Scientist: What is the target?

Colleague: A bacterial protein containing a DUF5659 domain, a family named for having no assigned function. The binder is a nanobody, and both chains are numbered sequentially.

Target sequence: MTITMKQQELNTDYYLTSDLAIATALSLWQPIEEINKSNPRKAVFVFKKNKQLNELVEAYFRNELTVSPQTYFNQLRTIKSRLYSEDQT

Starting nanobody: EVQLQASGGGLVQPGGSLRLSCAASGIDIGDYLMSWYRQAPGKQREVVATILFSGSTKYQDSVEGRFTISRDMAKNTVYLQMNSLKPEDTAVYFCNALRYSEGLESYWGQGTQVTVSS

Folding the sequences together gives this model.
Amino acid sequence: MTITMKQQELNTDYYLTSDLAIATALSLWQPIEEINKSNPRKAVFVFKKNKQLNELVEAYFRNELTVSPQTYFNQLRTIKSRLYSEDQT
Amino acid sequence: EVQLQASGGGLVQPGGSLRLSCAASGIDIGDYLMSWYRQAPGKQREVVATILFSGSTKYQDSVEGRFTISRDMAKNTVYLQMNSLKPEDTAVYFCNALRYSEGLESYWGQGTQVTVSS
Repeated sequence: MTITMKQQELNTDYYLTSDLAIATALSLWQPIEEINKSNPRKAVFVFKKNKQLNELVEAYFRNELTVSPQTYFNQLRTIKSRLYSEDQT
Repeated sequence: EVQLQASGGGLVQPGGSLRLSCAASGIDIGDYLMSWYRQAPGKQREVVATILFSGSTKYQDSVEGRFTISRDMAKNTVYLQMNSLKPEDTAVYFCNALRYSEGLESYWGQGTQVTVSS
């Protein structure tokens, strides 16, 4: 039996974002599963959801997430280097 | 209009195999992170297998080595090959398409029942 229904929901196990700032912050605790660069001007960062990731995202948007400035900057630099080296052609 | 049609469920004995299909229309599955989820009676829905934008695959620990997610871009269809089925695999299986563009986009298919009966 073929069942055809249309459903649009946002309850998934992955967190996707094109925001480099939050992606850098999250990556201090959780791995980036993938960076999708099909649009070279808007990379999309893929994270697997879990309790910690959800708490980090909430803290980030409440402006309550704290990080070491040197650690954050070094990670941001690392991620930017990955983005640039893939775009050299 | 976006539609995801899941099919291929049924009744199978332990150790058996089934192949689920998720035929998509209104989207190109190559632009989406495609996943299979399952929900057993009285339990929370859980991700079983995902094929990432690159084509790389991820599996829940309990199914790795037994299940294989794949996609056929020409048929715009995602598959879940389920081998060595166990009674604990009994659930309704759903396919999901996810991407981020101007915001998060998520589409769900109708479920297909898989029953593994000893």

Scientist: What does the site look like?

Colleague: It is a mixed surface. Target strands supply Y14, L16, V44 and V46, with the acids E33 and E34 alongside. Around them lie a loop from L10 to D13, a polar turn at N39 to R41, and a helix carrying I3 and Q7. The structures are modelled, and every verdict on binding is likewise computed from a predicted interface, not measured.

Scientist: Start with L33I in CDR1 plus L98Y, Y100L and S101Y in CDR3. Does this mutant hold less affinity for the target than the current lead, the starting design?

Colleague: No, it is predicted to hold more, so all four edits carry forward. Y98 stays on the target's T12 and L16, as L98 did. L100 keeps Y100's contacts with L16, T17 and S18 and adds V44. Y101 now rests on N39, while its backbone keeps S101's hydrogen bond to K42. I33 trades Y14 for V46. The added nonpolar contact at V44 probably helps, but the four edits can't be separated.

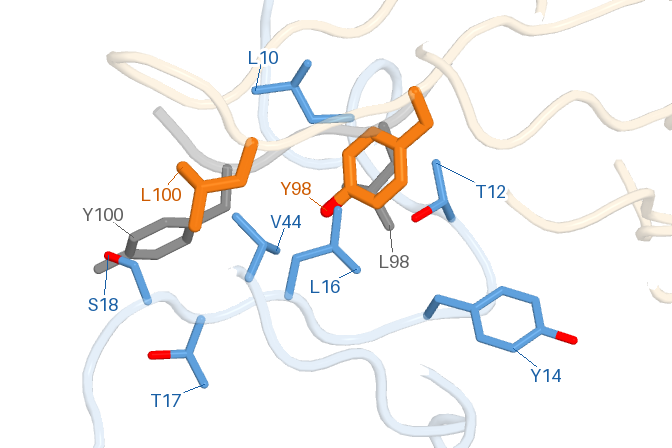
Close-up of Y100L and L98Y near the target's L10, T12, L16 and V44, with the old side chains gray, the new ones orange and the target's residues blue. These views use one predicted model apiece and draw its polar contacts as dashes; a bond that most other predictions lack is treated as absent in the text.

Scientist: Next, D31M in CDR1, L52I in CDR2, and Y98R and S106H in CDR3. True or false: this mutant binds less tightly than the current lead?

Colleague: True, by a wide margin in the prediction, so the lead stands. The model can't place this mutant reliably, so only the old contacts are informative. Y98 sat on T12 and L16, L52 on Y14 and E34, and S106 on L10; D31 was only near S38. A likely problem is R98, which puts a charge beside L16, though the blame could be shared.

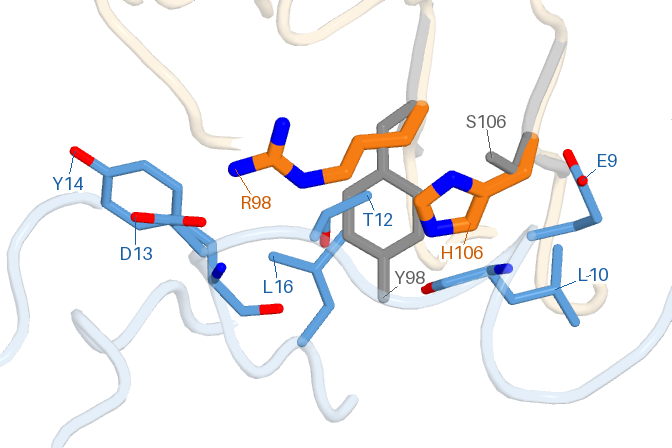
Close-up of Y98R and S106H laid onto the earlier design's pose, near the target's L10, T12 and L16.

Scientist: And L52H and F53Y in CDR2, with Y101L and S106Q in CDR3? What effect on binding is expected?

Colleague: A large loss, so nothing carries over. Again the pose is unreliable. In the lead, L52 covers Y14 and E34, F53 lies on N36 and V46, and Y101 covers N39. H52 is more polar than leucine, which may suit the face of Y14 less well, but no edit is isolated.

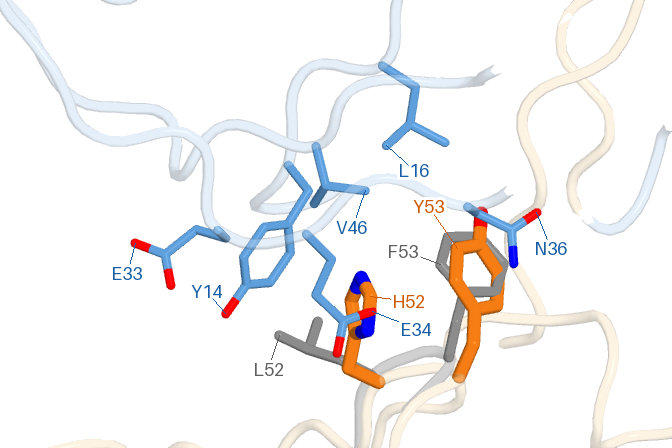
Close-up of L52H and F53Y laid onto the earlier design's pose, near the target's Y14, E34, N36 and V46.

Scientist: Suppose K58R in CDR2 and S106L in CDR3 go in together. Is the complex more or less stable?

Colleague: More stable, according to the model, and both edits join the lead. R58 keeps the salt bridge that K58 made with the target's E33. S106 touched only L10, whereas L106 also reaches I3 and T12. The larger nonpolar side chain plausibly accounts for some of the gain, though K58R came with it.

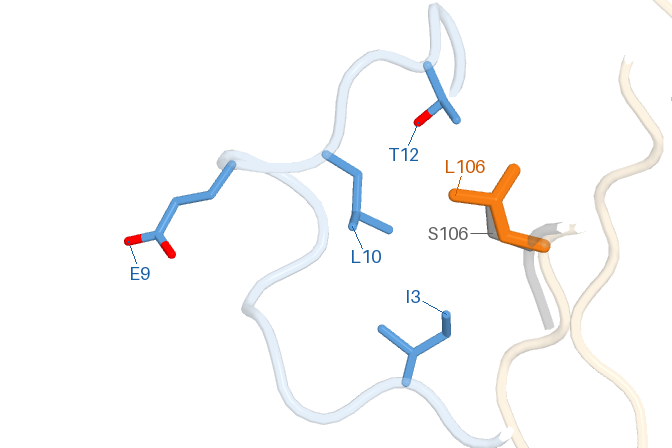
Close-up of S106L near the target's I3, L10 and T12.

Scientist: Now R58Y, with Y98S, R99W and Y107I in CDR3. Does this mutant retain less affinity than the current lead?

Colleague: Yes, far less is predicted, and the lead is unchanged. There is no dependable pose. R58 had its salt bridge to E33, Y107 lay on M1, and R99 was only close to L16. Y98 had hydrogen bonds to Q7 and T12 and broad contact with L10, T12 and L16. Serine is probably too small to replace that, and tyrosine at 58 has no positive charge for E33.

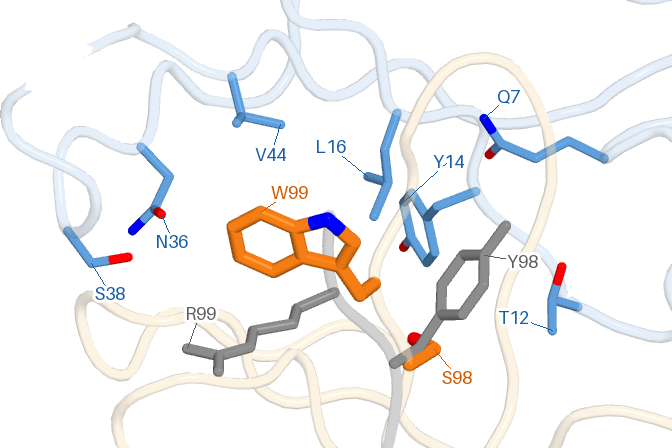
Close-up of Y98S and R99W laid onto the earlier design's pose, near the target's Q7, T12 and L16.

Scientist: A smaller set: F53L and R99V. True or false: it binds less tightly than the current lead?

Colleague: True, and the predicted drop is large, so neither edit is kept. This pose is readable. L53 keeps the backbone hydrogen bond to E34 and the contact with N36 but loses V46. V99, like R99, is merely near L16. Losing the aromatic ring at 53 may matter, yet the mutant also gains a salt bridge from E102 to R41, so the contacts don't account for so big a fall.

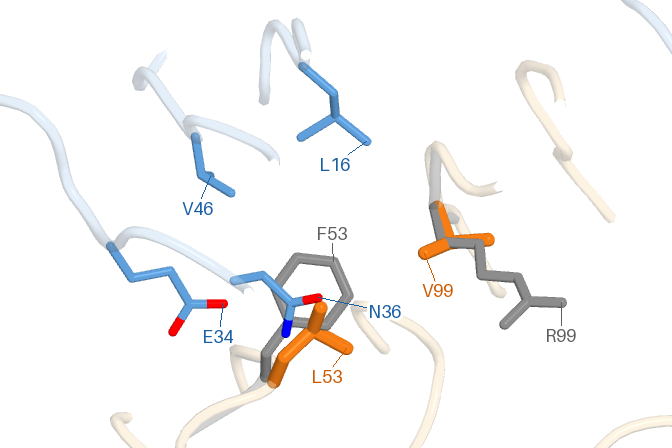
Close-up of F53L and R99V near the target's L16, E34, N36 and V46.

Scientist: What is expected of L52K and S56Y in CDR2 with R99L and L100D in CDR3?

Colleague: Much weaker binding, so the lead holds. The model gives no pose worth reading. L100 had been lying on L16, T17 and V44, and L52 on Y14 and E34; S56 and R99 had little contact. D100 would set a negative charge among nonpolar neighbors, a probable cost, though K52 could also contribute.

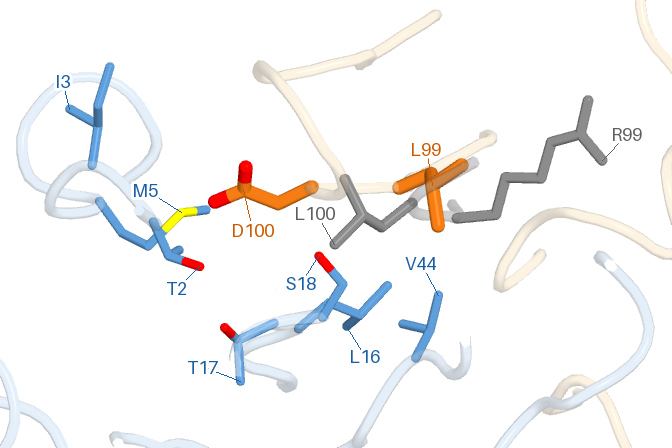
Close-up of L100D and R99L near the target's I3, L16, T17 and V44.

Scientist: If F53D, R58N, L100I and E105Y went in, would the complex be more or less stable?

Colleague: Much less stable in the prediction, and all four are dropped. The placement is uncertain. F53 had contact with N36 and V46 beside E34, R58 paired with E33, and E105 was just near M1. D53 probably suffers from like charge near E34, and N58 can't form R58's salt bridge. L100I is a mild change, but it can't be judged in this company.

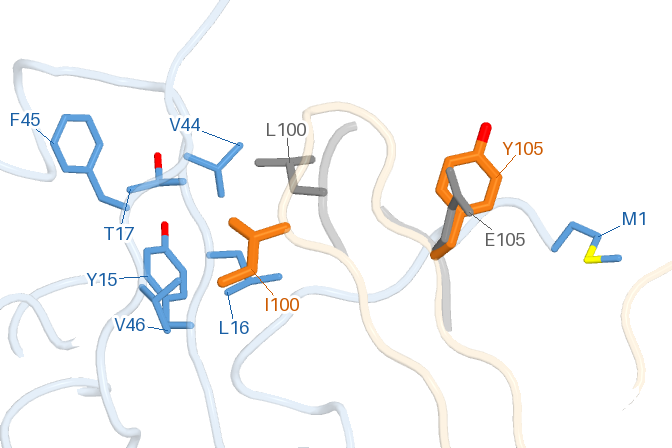
Close-up of L100I and E105Y laid onto the earlier design's pose, near the target's M1, L16, T17 and V44.

Scientist: Then I33L, L52F, S54G and L100Y. Does this mutant hold less affinity than the current lead?

Colleague: Yes, far less is predicted, so the lead stays. Oddly, much of the interface survives. L33 touches Y14 and L16, F52 adds E33 to Y14 and E34, and Y100 trades T17 for S18 while keeping L16 and V44. G54 keeps its backbone hydrogen bond to E34 but, having no side chain, loses serine's second one. That seems too little to explain the size of the drop.

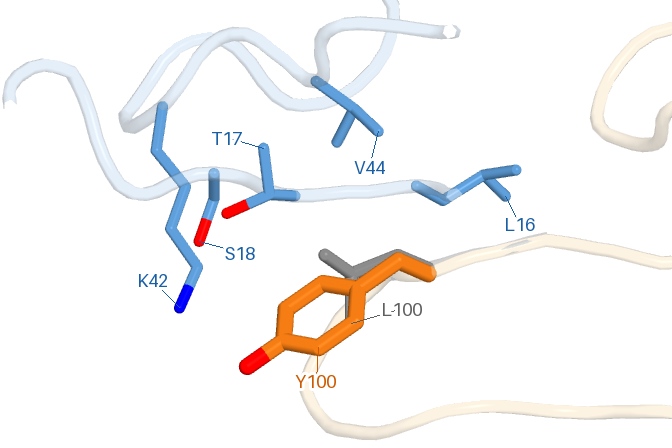
Close-up of L100Y near the target's L16, T17, S18 and V44.

Scientist: True or false: with Y101N and L106T, the mutant binds less tightly than the current lead?

Colleague: True; the model expects weaker binding, and neither edit is adopted. N101 keeps a backbone hydrogen bond to K42 but loses the one to N39 and the ring's contact there. T106 loses L106's contacts with I3, L10 and T12. Both new side chains are smaller, which fits the loss, though their shares are unknown.

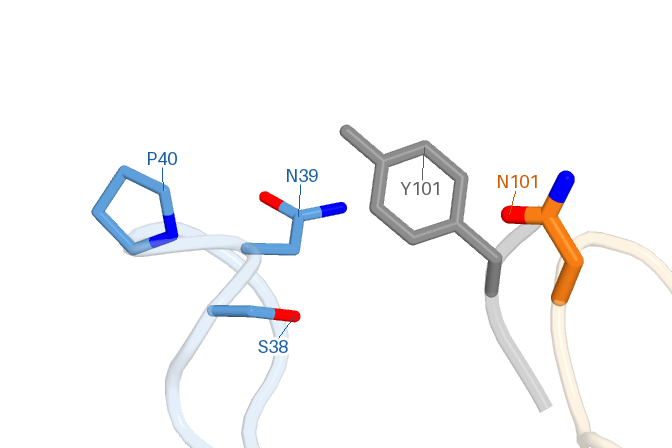
Close-up of Y101N near the target's S38, N39 and P40.

Scientist: What about D28T in CDR1, L52I and S54A in CDR2, and E102D in CDR3?

Colleague: Binding is expected to improve, and all four carry forward. D102 gains a hydrogen bond to N39, a salt bridge to R41 and a backbone hydrogen bond to K42, where E102 was only nearby. I52 keeps Y14 but gives up E34. A54 loses serine's side-chain hydrogen bond and keeps the backbone one to E34. Residue 28 has no lasting contact either way.

Elsewhere, T50 gains a hydrogen bond to D13, while R58 leaves E33 and now bonds to the backbone of D13 and K49. The new charge pairing at 102 is a reasonable source of the gain, but not a proven one.

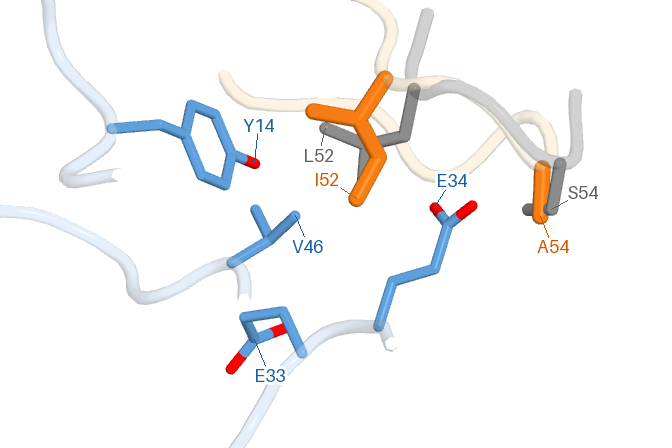
Close-up of L52I and S54A near the target's Y14, E33 and E34.

Scientist: With F53Q, R58E, Y98D and L100W, is the complex more or less stable?

Colleague: Far less stable, the model predicts, so the lead remains. No pose can be trusted. The edits replace F53 on E34, N36 and V46; R58 around D13, Y14 and K48; Y98 on Q7, L10, T12 and L16; and L100 on I3, L16, T17 and V44. D98 probably fits poorly beside L10 and L16, but four major positions change at once.

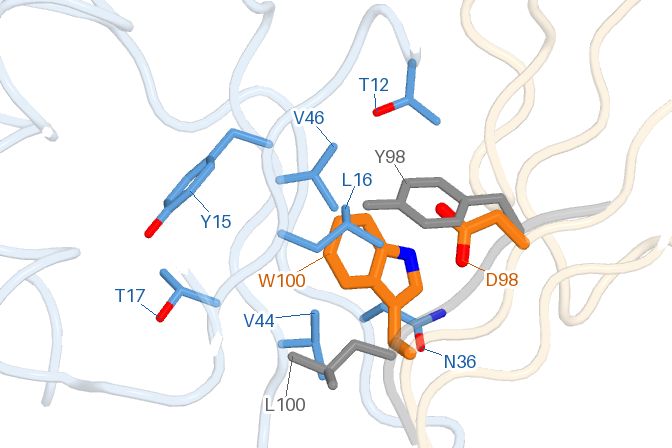
Close-up of L100W and Y98D laid onto the earlier design's pose, near the target's T12, L16, T17 and V44.

Scientist: Does the mutant with T57S in CDR2 and Y101H, L104Y and L106N in CDR3 retain less affinity than the current lead?

Colleague: Yes, somewhat less is predicted, and the lead is kept. H101 preserves Y101's contacts with N39 and K42. Y104 gives up Q7 for a hydrogen bond to the backbone of L16. S57 and N106 stay as marginal as T57 and L106 were. D102 loses its backbone bond to K42, and T50 its packing against D13. Those losses may contribute, but no edit is clearly at fault.

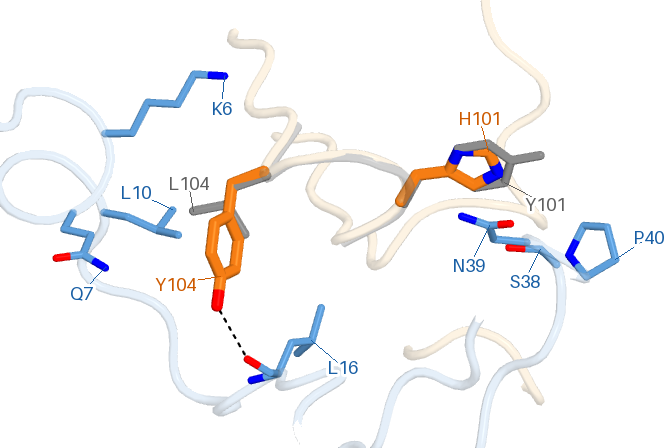
Close-up of Y101H and L104Y near the target's Q7, L10, L16 and N39.

Scientist: I33L and T50M: true or false, it binds less tightly than the current lead?

Colleague: True, and by a lot in the prediction; neither is kept. L33 holds Y14 but loses L16. M50 still touches D13 and Y14 but loses T50's hydrogen bond to D13, which a nonpolar methionine side chain is unlikely to replace. R58 also ends up near K48, like charge facing like.

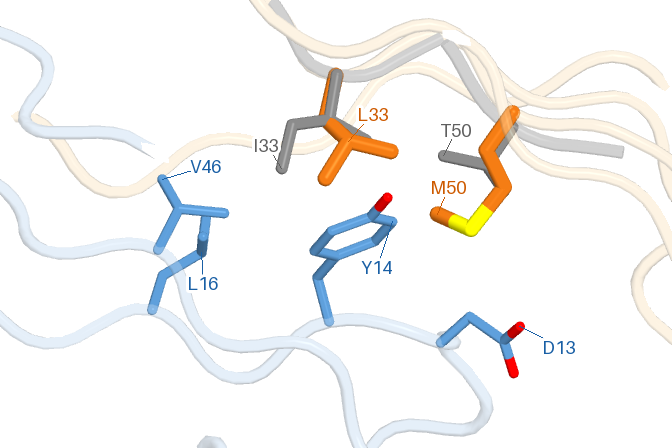
Close-up of T50M and I33L near the target's D13, Y14 and L16.

Scientist: What should I expect from F53Y, R58I, Y98E and L100W?

Colleague: A steep predicted loss, leaving the lead as it is. The pose is again too doubtful to read. I58 can't make the hydrogen bonds R58 sends to the backbone of D13 and K49. E98 brings a charge to the spot where Y98 meets L10 and L16, a likely penalty. F53 and L100 also give up established contacts, so the cause stays shared.

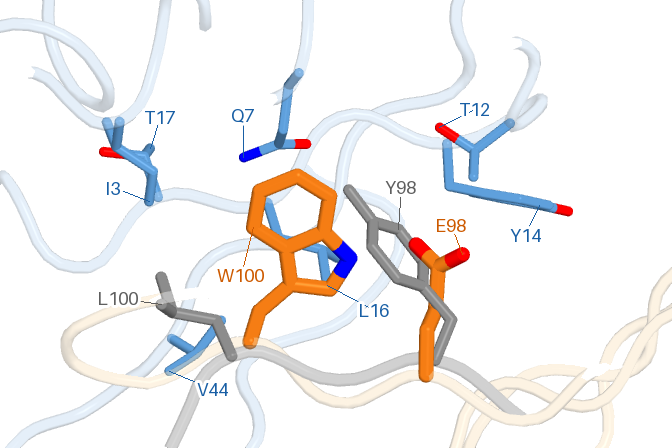
Close-up of L100W and Y98E laid onto the earlier design's pose, near the target's Q7, T12, L16 and V44.

Scientist: And D31N and S35R in CDR1 with Y98H and D102S in CDR3: more or less stable?

Colleague: Less stable, by prediction, so the lead stays. R35 does gain a salt bridge to D13 and a hydrogen bond to N11. Against that, H98 keeps only L16 of Y98's contacts, and S102, being uncharged, loses the salt bridge to R41. N31 stays near S38, as D31 did. The losses seem to outweigh the gains.

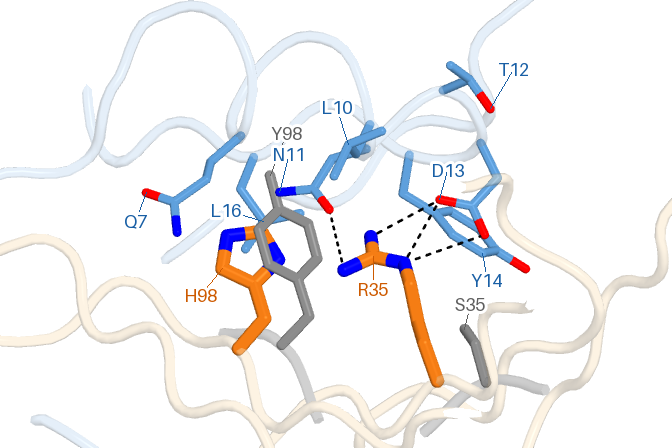
Close-up of Y98H and S35R near the target's Q7, L10, N11, D13 and L16.

Scientist: So which design comes out on top?

Colleague: The lead that took in D28T, L52I, S54A and E102D. It is predicted to bind far better than the start, with a confidently modelled interface.

Final nanobody: EVQLQASGGGLVQPGGSLRLSCAASGITIGDYIMSWYRQAPGKQREVVATIIFAGSTRYQDSVEGRFTISRDMAKNTVYLQMNSLKPEDTAVYFCNAYRLYDGLELYWGQGTQVTVSS

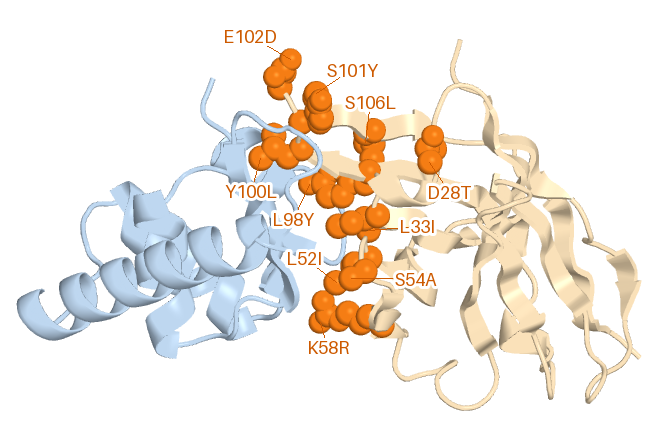
The whole final complex, with the target pale blue, the binder pale orange and the side chains that differ from the start shown as orange spheres.

Scientist: What does this target want from a binder?

Colleague: The predictions favor a nonpolar and aromatic core with polar contacts around it. At 98, tyrosine covers Q7, L10, T12 and L16; every set replacing it with a charged residue, serine or histidine scores worse. At 100, leucine suits I3, L16 and V44; sets with aspartate, tryptophan, tyrosine or isoleucine there all fall. At 53, keep phenylalanine against N36 and V46, since leucine, tyrosine, glutamine and aspartate all appear in much weaker mutants.

Around that core, T50 bonds to D13, R58 reaches the D13 and K49 backbone, Y101 covers N39, and D102 pairs with R41. At 52, a nonpolar side chain on Y14 looks sensible, though isoleucine appears in both a weaker and a stronger set.

Avoid charges at 98 and 100, and be wary of losing the positive charge at 58. These edits always came in groups, so treat each preference as a lead to test singly, not a settled rule.